User: The target is a DUF2141 domain-containing protein from Alteromonadales.

Target sequence: MSKSSLLAVSLLFASMWVNSPTFAADIKLEITEVNAQQSKIYVQLFNGEDNYLNGNALTATYIQAKVGLNIVSFNDVPAGEYAVRFFQDENNNGTLDTNLFGLPSEGYGFSNNAKPNYGPVVYQDAAFTITEDSSTQINHTQIIY

Starting minibinder sequence: MSEEEIKELKEEAKKLYDMGFPEQAEEMEKIIEERGALSEEELEKFVKKTRKLMKSQFGDWYQ

Predicted starting complex, target first:
Amino acid sequence: MSKSSLLAVSLLFASMWVNSPTFAADIKLEITEVNAQQSKIYVQLFNGEDNYLNGNALTATYIQAKVGLNIVSFNDVPAGEYAVRFFQDENNNGTLDTNLFGLPSEGYGFSNNAKPNYGPVVYQDAAFTITEDSSTQINHTQIIY
Amino acid sequence: MSEEEIKELKEEAKKLYDMGFPEQAEEMEKIIEERGALSEEELEKFVKKTRKLMKSQFGDWYQ
């Protein structure tokens, strides 16, 4: 019973009370084998499957394309589950161009290097997790033409 | 139809198979066989169905 006083000392917290550091995890999407320049690559980051399915991006950005390796960063991302999709807007009209049959005629892709394989790229294939202990998370993907 | 055009259409049909749209892929292969001789109504129906499927994949980027 006498050890209850040690528990009470819960000693507390006094000096430890800070504004907790903001959890900061950076996502670095590495897009390989880009074959055109003078265009933009538009990228959407989604938090969770419902947002991915409904097109409700947490954030979106673009970069100027370079031939070869392109890097897109999302900074200060909370812990959670995410997916990325992107396309190269080769004529800078802001939309994914299509051929006469309605198929994509510009490069595109997804996180985790997810590719269509007997079906569309579903959220599960593109999803990755950011945890509280995450630092920079690097996601590798190859553009699909 | 030129050799290059035929090659491009075969590649498009493969993309449709890979994306999980085998019926549309078969329609593309029919176009290759007939050298693009689908009626306007058949082509319009094919494109409309393809657009619905691609819209689900690419959202607002897809027009």

All structures and binding effects discussed here come from computation, not from measurement.

If we make Lys15→Arg in the binder's first helix, do we lose affinity?

Expert: Lys15 has no reliable contacts, since the starting design cannot be placed confidently on the target. Predicted affinity is kept, and this swap of positive side chains leaves the placement uncertain.

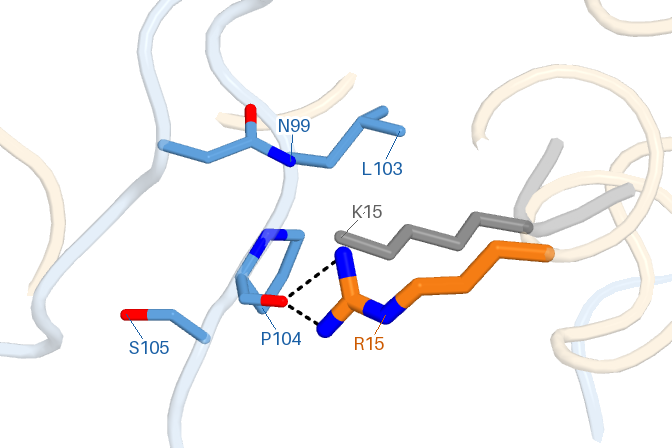
Lys15→Arg near target Asn99, Leu103, Pro104 and Ser105, with the old binder overlaid on the new pose, the old side chain gray, the new orange and target residues blue. The close-ups each come from a single predicted structure, whose polar contacts are dashed; the text counts only contacts that most of the models share.

User: If Asp18→Asn, in the same helix, were the only difference, would binding remain the same?

Expert: Asp18 also lacks dependable contacts. Yes, predicted binding stays about the same, and removing the charge settles no pose.

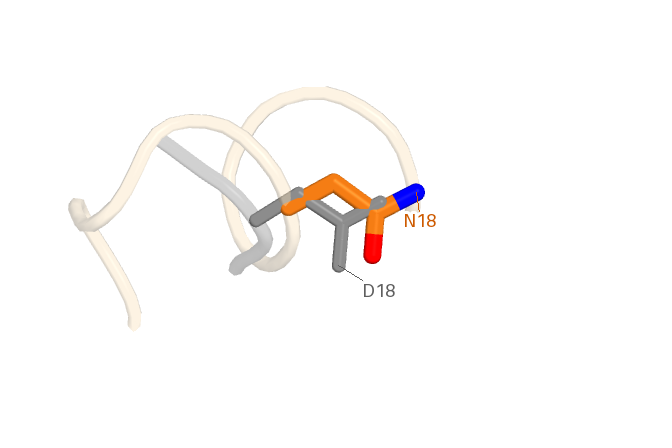
Asp18→Asn, with the old binder overlaid on the new pose and no target residue close enough to draw.

User: How does Leu16→Trp/Gln63→Leu compare with the running best?

Expert: Neither Leu16, in the first helix, nor Gln63, in the tail, has an established partner. The candidate closely matches the starting design's predicted affinity, and the added hydrophobic surface finds no definite site.

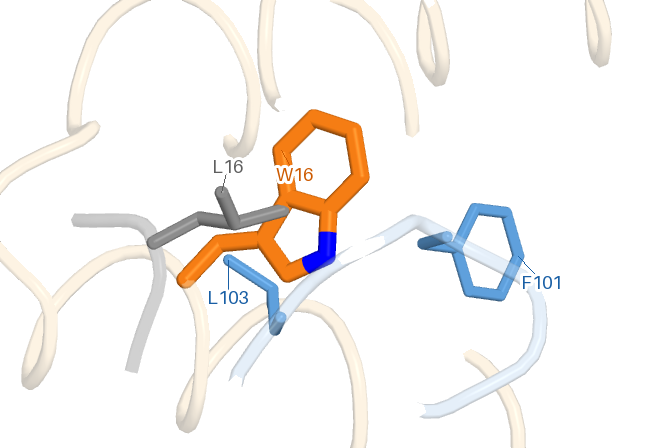
Leu16→Trp beside target Phe101 and Leu103.

User: Is Leu16→Tyr/Gln57→Phe/Trp61→Leu a stronger binder or a weaker one?

Expert: These residues, in the first helix, third helix and tail, have no trustworthy contacts. The candidate is predicted to be weaker, and with its placement still unresolved, contacts cannot explain why.

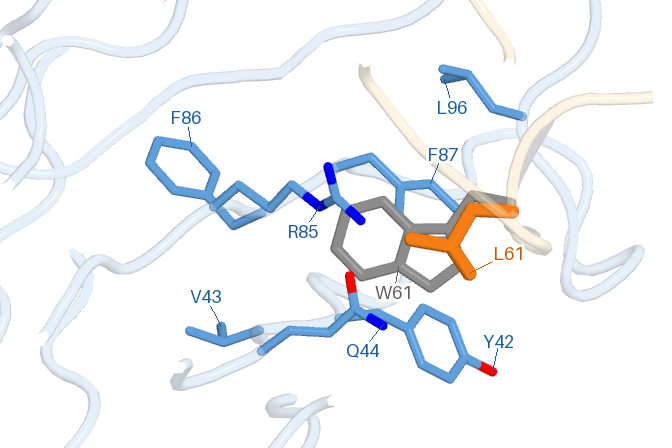
Trp61→Leu among target Tyr42, Val43, Gln44, Arg85, Phe86, Phe87 and Leu96.

User: Is Trp61→Phe on its own favourable for binding?

Expert: Trp61 has no settled position against the target. Yes, the mutation is predicted to be favourable, and this becomes the running best. A confident pose appears, with Phe61 against target Tyr42, Gln44, Arg85, Phe86 and Phe87, and its backbone hydrogen-bonded to that of target Leu96. The smaller ring probably fits this partly aromatic strand surface better.

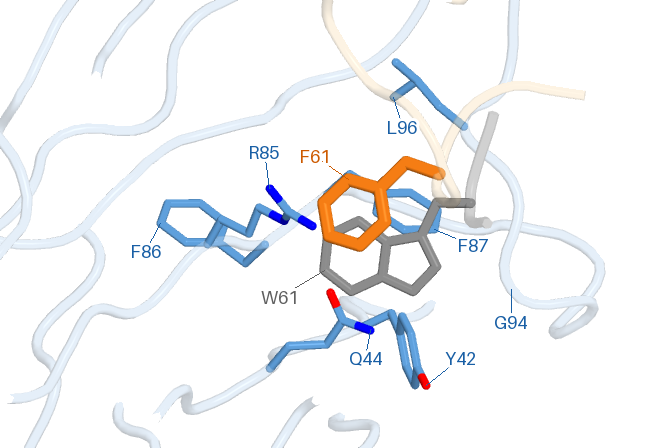
Trp61→Phe among target Tyr42, Gln44, Arg85, Phe86, Phe87, Gly94 and Leu96.

User: Binder Lys15 now grazes target Pro104 and Tyr145, and Gln57 rests on target Pro120. If we make Lys15→Arg/Gln57→Met, do we lose affinity?

Expert: No, predicted affinity rises, and both mutations are kept. Arg15 lies against target Leu103 and hydrogen-bonds to the Pro104 backbone, while Met57 reaches target Phe110, Pro116, Pro120 and Val121. Flexible, nonpolar methionine plausibly suits that hydrophobic patch, but other contacts rearrange too, and neither mutation can take sole credit.

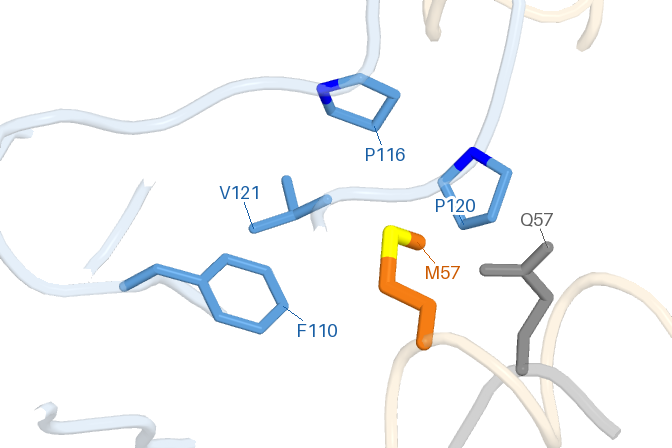
Gln57→Met against target Phe110, Pro116, Pro120 and Val121.

User: Binder Phe61 occupies the site around target Tyr42 and Phe87. If Phe61→Trp were the only difference from the running best, would binding remain the same?

Expert: No, it is predicted to fall sharply. Tryptophan keeps those contacts and adds target Val43, but binder Asp60 loses its hydrogen bond to target Gln44 and salt bridge with Arg85. Binder Met54 also leaves target Leu103. The larger ring seems to be accommodated at the expense of other contacts.

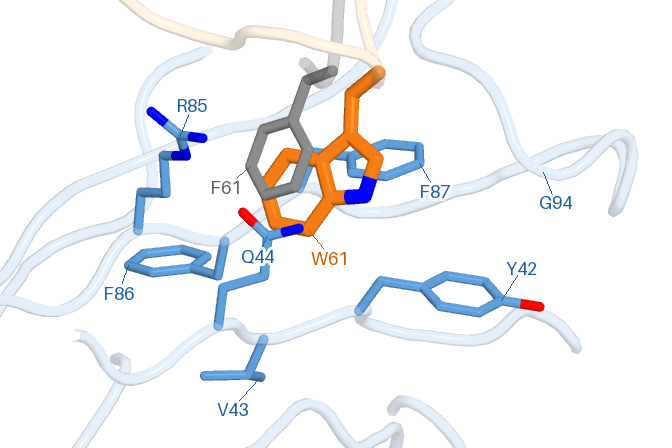
Phe61→Trp among target Tyr42, Val43, Gln44, Arg85, Phe86, Phe87 and Gly94.

User: Gly59, in the binder's tail, only brushes target Arg85. How does Gly59→Met compare with the running best?

Expert: Its predicted affinity falls short, although Met59 packs against target Leu53 and Arg85. The new contacts do not explain the loss. Glycine may allow a backbone turn that the tail needs on leaving the helix.

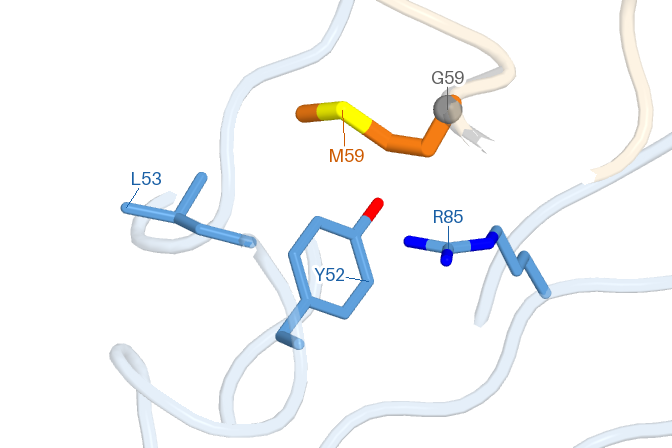
Gly59→Met near target Tyr52, Leu53 and Arg85.

User: Binder Glu12 hydrogen-bonds to target Asn99 and touches Phe101. Binder Arg15 holds target Leu103 and Pro104, and Asp60 pairs with target Gln44 and Arg85. Is Glu12→Val/Arg15→Thr/Asp60→Leu stronger or weaker?

Expert: Weaker, by prediction. Val12 touches target Phe101 and Leu103, Thr15 keeps Leu103, and Leu60 meets Gly55. The hydrogen bonds at all three positions disappear along with the salt bridge, and packing apparently cannot compensate, though each mutation's share is unknown.

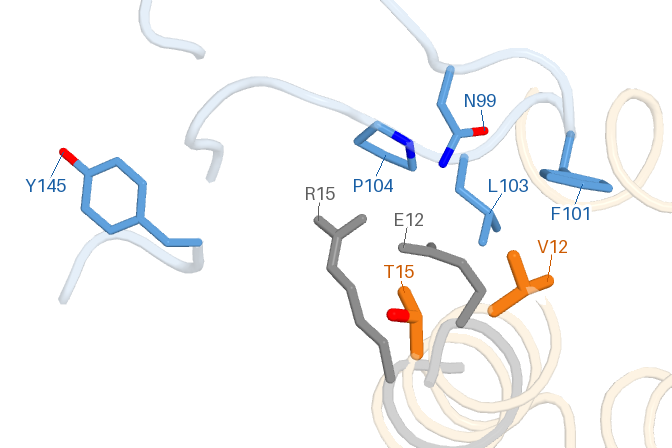
Glu12→Val/Arg15→Thr near target Asn99, Phe101, Leu103, Pro104 and Tyr145.

User: Is Arg15→Val alone favourable, given that arginine contacts target Leu103 and the Pro104 backbone?

Expert: No, it is predicted to be unfavourable. Valine still touches target Leu103, but its side chain cannot hydrogen-bond to Pro104. This suggests that the position benefits from a long side chain with a hydrogen-bond donor at its tip.

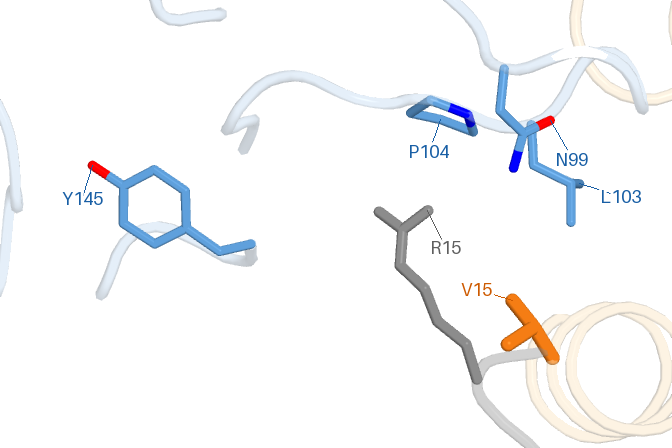
Arg15→Val near target Asn99, Leu103, Pro104 and Tyr145.

User: Binder Leu16 touches target Leu103, while Leu43 and Arg51, in the third helix, touch target Phe101 and Gly102 respectively. If we make Leu16→Val/Leu43→Asn/Arg51→Asn, do we lose affinity?

Expert: Yes, predicted affinity drops steeply, and the pose becomes uncertain. Shorter or more polar side chains probably weaken the grip on this hydrophobic target loop, though no single mutation can be blamed.

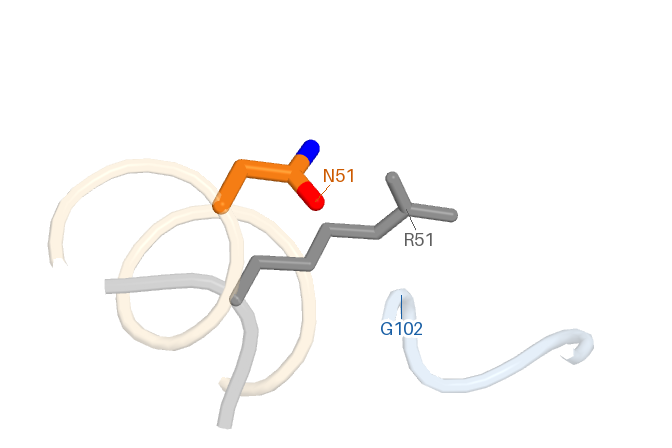
Arg51→Asn beside target Gly102.

User: Binder Glu12 contacts target Asn99 and Phe101, Val47 also touches Phe101, and Ala37, in a loop, has no lasting partner. With Glu12→Asn/Ala37→Gly/Val47→Ile, would binding remain the same?

Expert: No, it is predicted to increase, making this the running best. Asn12 keeps both contacts and adds target Leu103, Ile47 stays on Phe101, and Gly37 has no regular partner. A neutral amide and a slightly larger hydrophobic side chain may fit the target loop more snugly, but their effects are not separated.

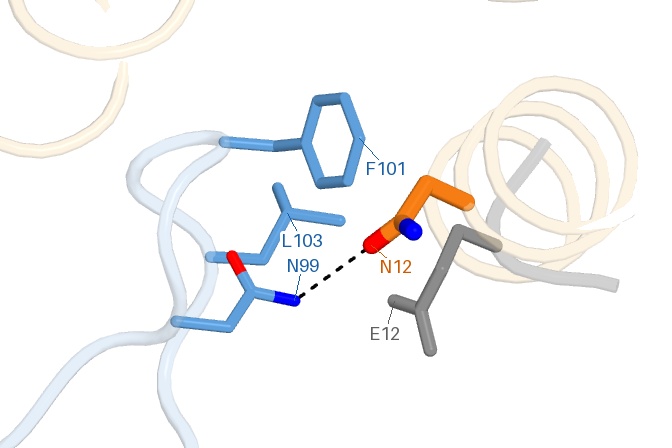
Glu12→Asn beside target Asn99, Phe101 and Leu103.

User: Glu23, Ile31 and Arg35, in the binder's second helix, make no persistent target contacts. How does Glu23→Asn/Ile31→Thr/Arg35→Lys compare?

Expert: It outperforms the running best in predicted affinity, and all three mutations carry forward. Asn23 now rests against target Tyr118, while Thr31 and Lys35 still lack steady partners. The added contact may help, but so might changes within the binder itself.

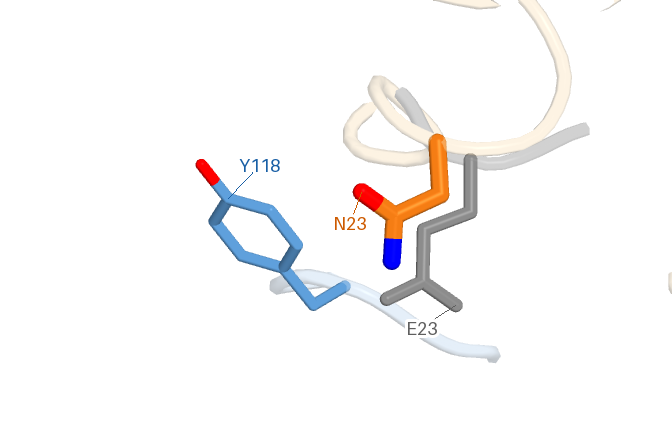
Glu23→Asn beside target Tyr118.

User: Binder Arg15 holds target Leu103 and Pro104, Pro22 lies on target Tyr118, and Met57 covers the patch around target Phe110. Is Arg15→Thr/Pro22→Asn/Met57→Phe stronger or weaker?

Expert: Much weaker in the prediction, with no reliable pose left. Three contact points change together, so the cause could be a lost hydrogen bond, the loss of proline's rigidity, an ill-fitting ring, or a combination.

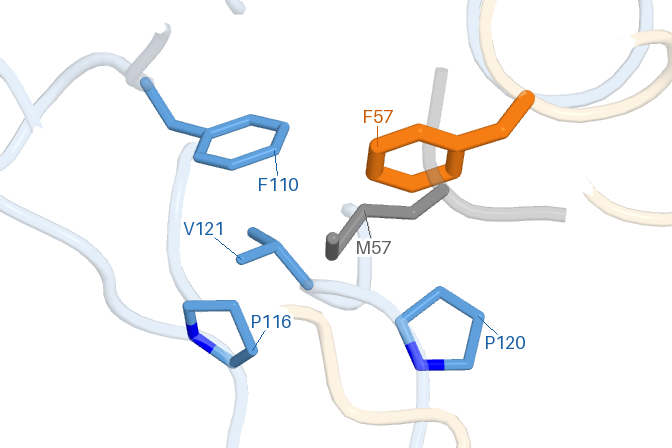
Met57→Phe near target Phe110, Pro116, Pro120 and Val121.

User: Phe21, in the loop after the binder's first helix, lies across target Pro116, Gly119 and Pro120. Is Phe21→Leu favourable?

Expert: No, the prediction is unfavourable. Leucine keeps target Pro116 and Gly119 but misses Pro120. Binder Gly20 also loses its backbone hydrogen bond to target Gly119, and Asn23 leaves target Tyr118. The flat ring probably covers the prolines better and helps align the two loops.

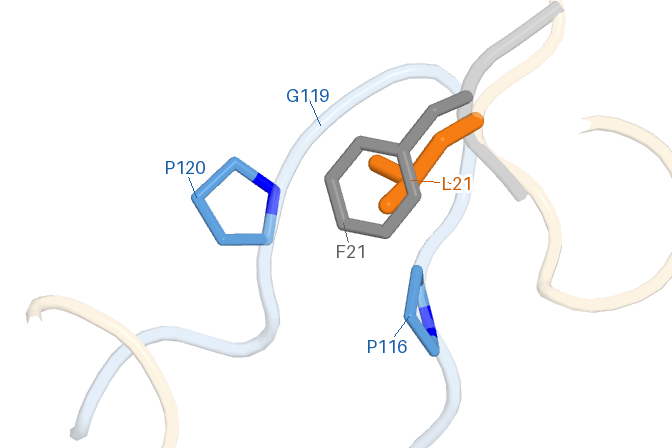
Phe21→Leu against target Pro116, Gly119 and Pro120.

User: In the binder, third-helix Thr50 touches target Phe101 and Leu103, Asp60 contacts target Gln44, Gly55 and Arg85, and Phe61 fills its strand site. If we make Thr50→Leu/Asp60→His/Phe61→Gln, do we lose affinity?

Expert: Yes, the predicted loss is large. Leu50 keeps only target Leu103, and His60 merely skims target Asn54. Gln61 retains target Phe87 and the Leu96 backbone bond but loses its other packing. Giving up the salt bridge and hydrophobic anchor together is a likely cause.

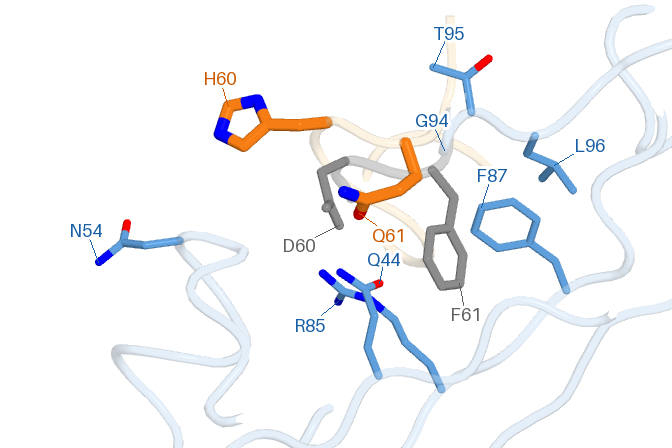
Asp60→His/Phe61→Gln near target Gln44, Asn54, Arg85, Phe87, Gly94, Thr95 and Leu96.

User: Binder Phe61 contacts target Tyr42, Gln44, Arg85, Phe86, Phe87 and Leu96. If Phe61→Leu were the only difference, would binding remain the same?

Expert: Yes, about the same by prediction, and the running best keeps phenylalanine. Leucine retains target Tyr42, Gln44, Arg85 and Phe87, losing Phe86 and the Leu96 backbone bond. The site appears to need a moderately sized hydrophobic group, not necessarily an aromatic one.

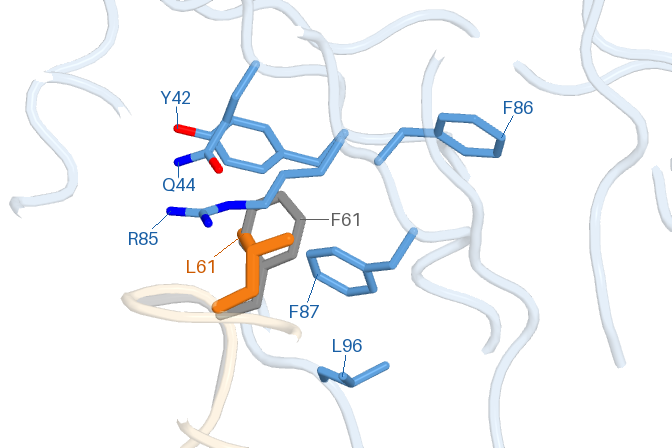
Phe61→Leu among target Tyr42, Gln44, Arg85, Phe86, Phe87 and Leu96.

User: Binder Arg15 contacts target Leu103 and Pro104, and Phe58, in the third helix, nestles among target Leu96, Pro104, Tyr108 and Phe110. How does Arg15→Lys/Phe58→Tyr compare?

Expert: It falls far short in predicted affinity. Both new residues keep the old contacts, and Tyr58 even adds a hydrogen bond to target Tyr108, so the contacts offer no explanation. Burying a hydroxyl in a hydrophobic pocket could be costly, but lysine's part cannot be excluded.

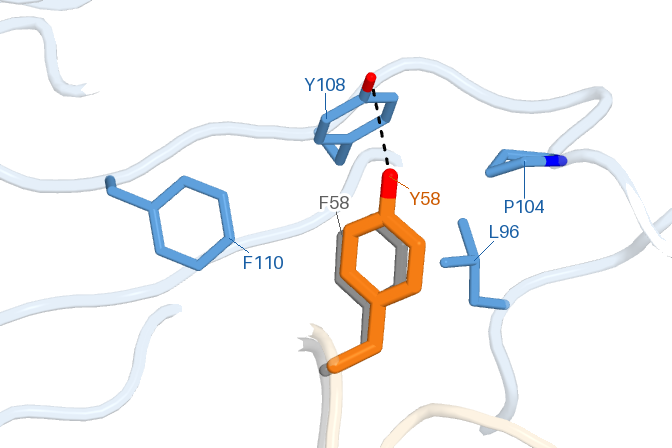
Phe58→Tyr among target Leu96, Pro104, Tyr108 and Phe110.

User: Binder Met57 sits against target Phe110, Pro116, Pro120 and Val121. Is Met57→Phe alone stronger or weaker?

Expert: It is predicted to be far weaker. The pose shifts, and Phe57 leaves that patch to contact target Arg85, also hydrogen-bonding to it through its backbone. Binder Arg15 comes off target Leu103, and Gly20 loses its backbone bonds to target Tyr118 and Gly119. A rigid ring probably cannot fit where methionine bends into place.

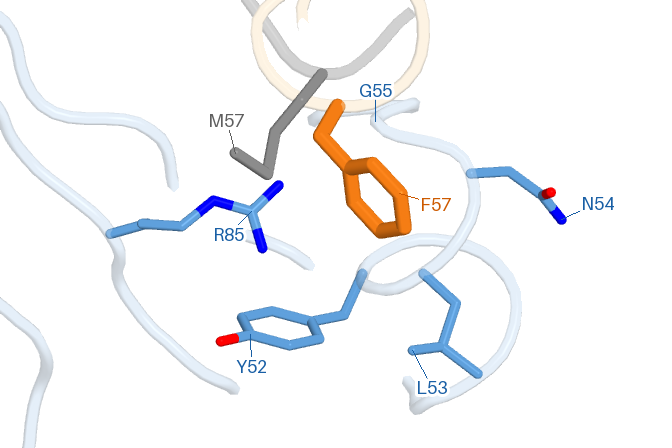
Met57→Phe near target Tyr52, Leu53, Asn54, Gly55 and Arg85, with the old binder overlaid on the new pose.

User: Which design is best overall, and what does this target want from a binder?

Expert: The best is the candidate that adds Glu23→Asn/Ile31→Thr/Arg35→Lys to the retained Trp61→Phe, Lys15→Arg/Gln57→Met and Glu12→Asn/Ala37→Gly/Val47→Ile. It has a confident modelled interface and far better predicted binding than the start.

Its sequence is: MSEEEIKELKENAKRLYDMGFPNQAEEMEKTIEEKGGLSEEELEKFIKKTRKLMKSMFGDFYQ

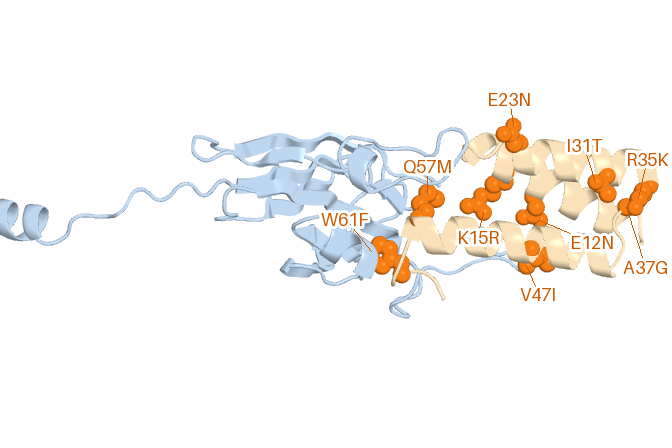
The whole final complex, with the target pale blue, the binder pale orange and side chains that differ from the start as orange spheres.

In the binder's third helix and tail, the predictions favor flexible methionine at 57 against target Phe110 and the nearby prolines, and phenylalanine or leucine at 61 beside target Tyr42 and Phe87. They favor keeping Gly59 and, less certainly, Phe58 in its hydrophobic pocket and Asp60 paired with target Gln44 and Arg85.

Around target Phe101 and Leu103, the best model places the binder's nonpolar Leu9, Leu16, Leu43 and Ile47, while Asn12 and Arg15 hydrogen-bond to target Asn99 and the Pro104 backbone. At the target loop from Pro116 to Pro120, the predictions favor an aromatic ring at binder position 21, next to Gly20's backbone bonds.

They argue against tryptophan at 61, phenylalanine at 57, methionine at 59, leucine at 21 and valine at 15, and against trading the polar contacts for hydrophobic packing. On this target, extra bulk and extra contacts do not by themselves improve predicted binding.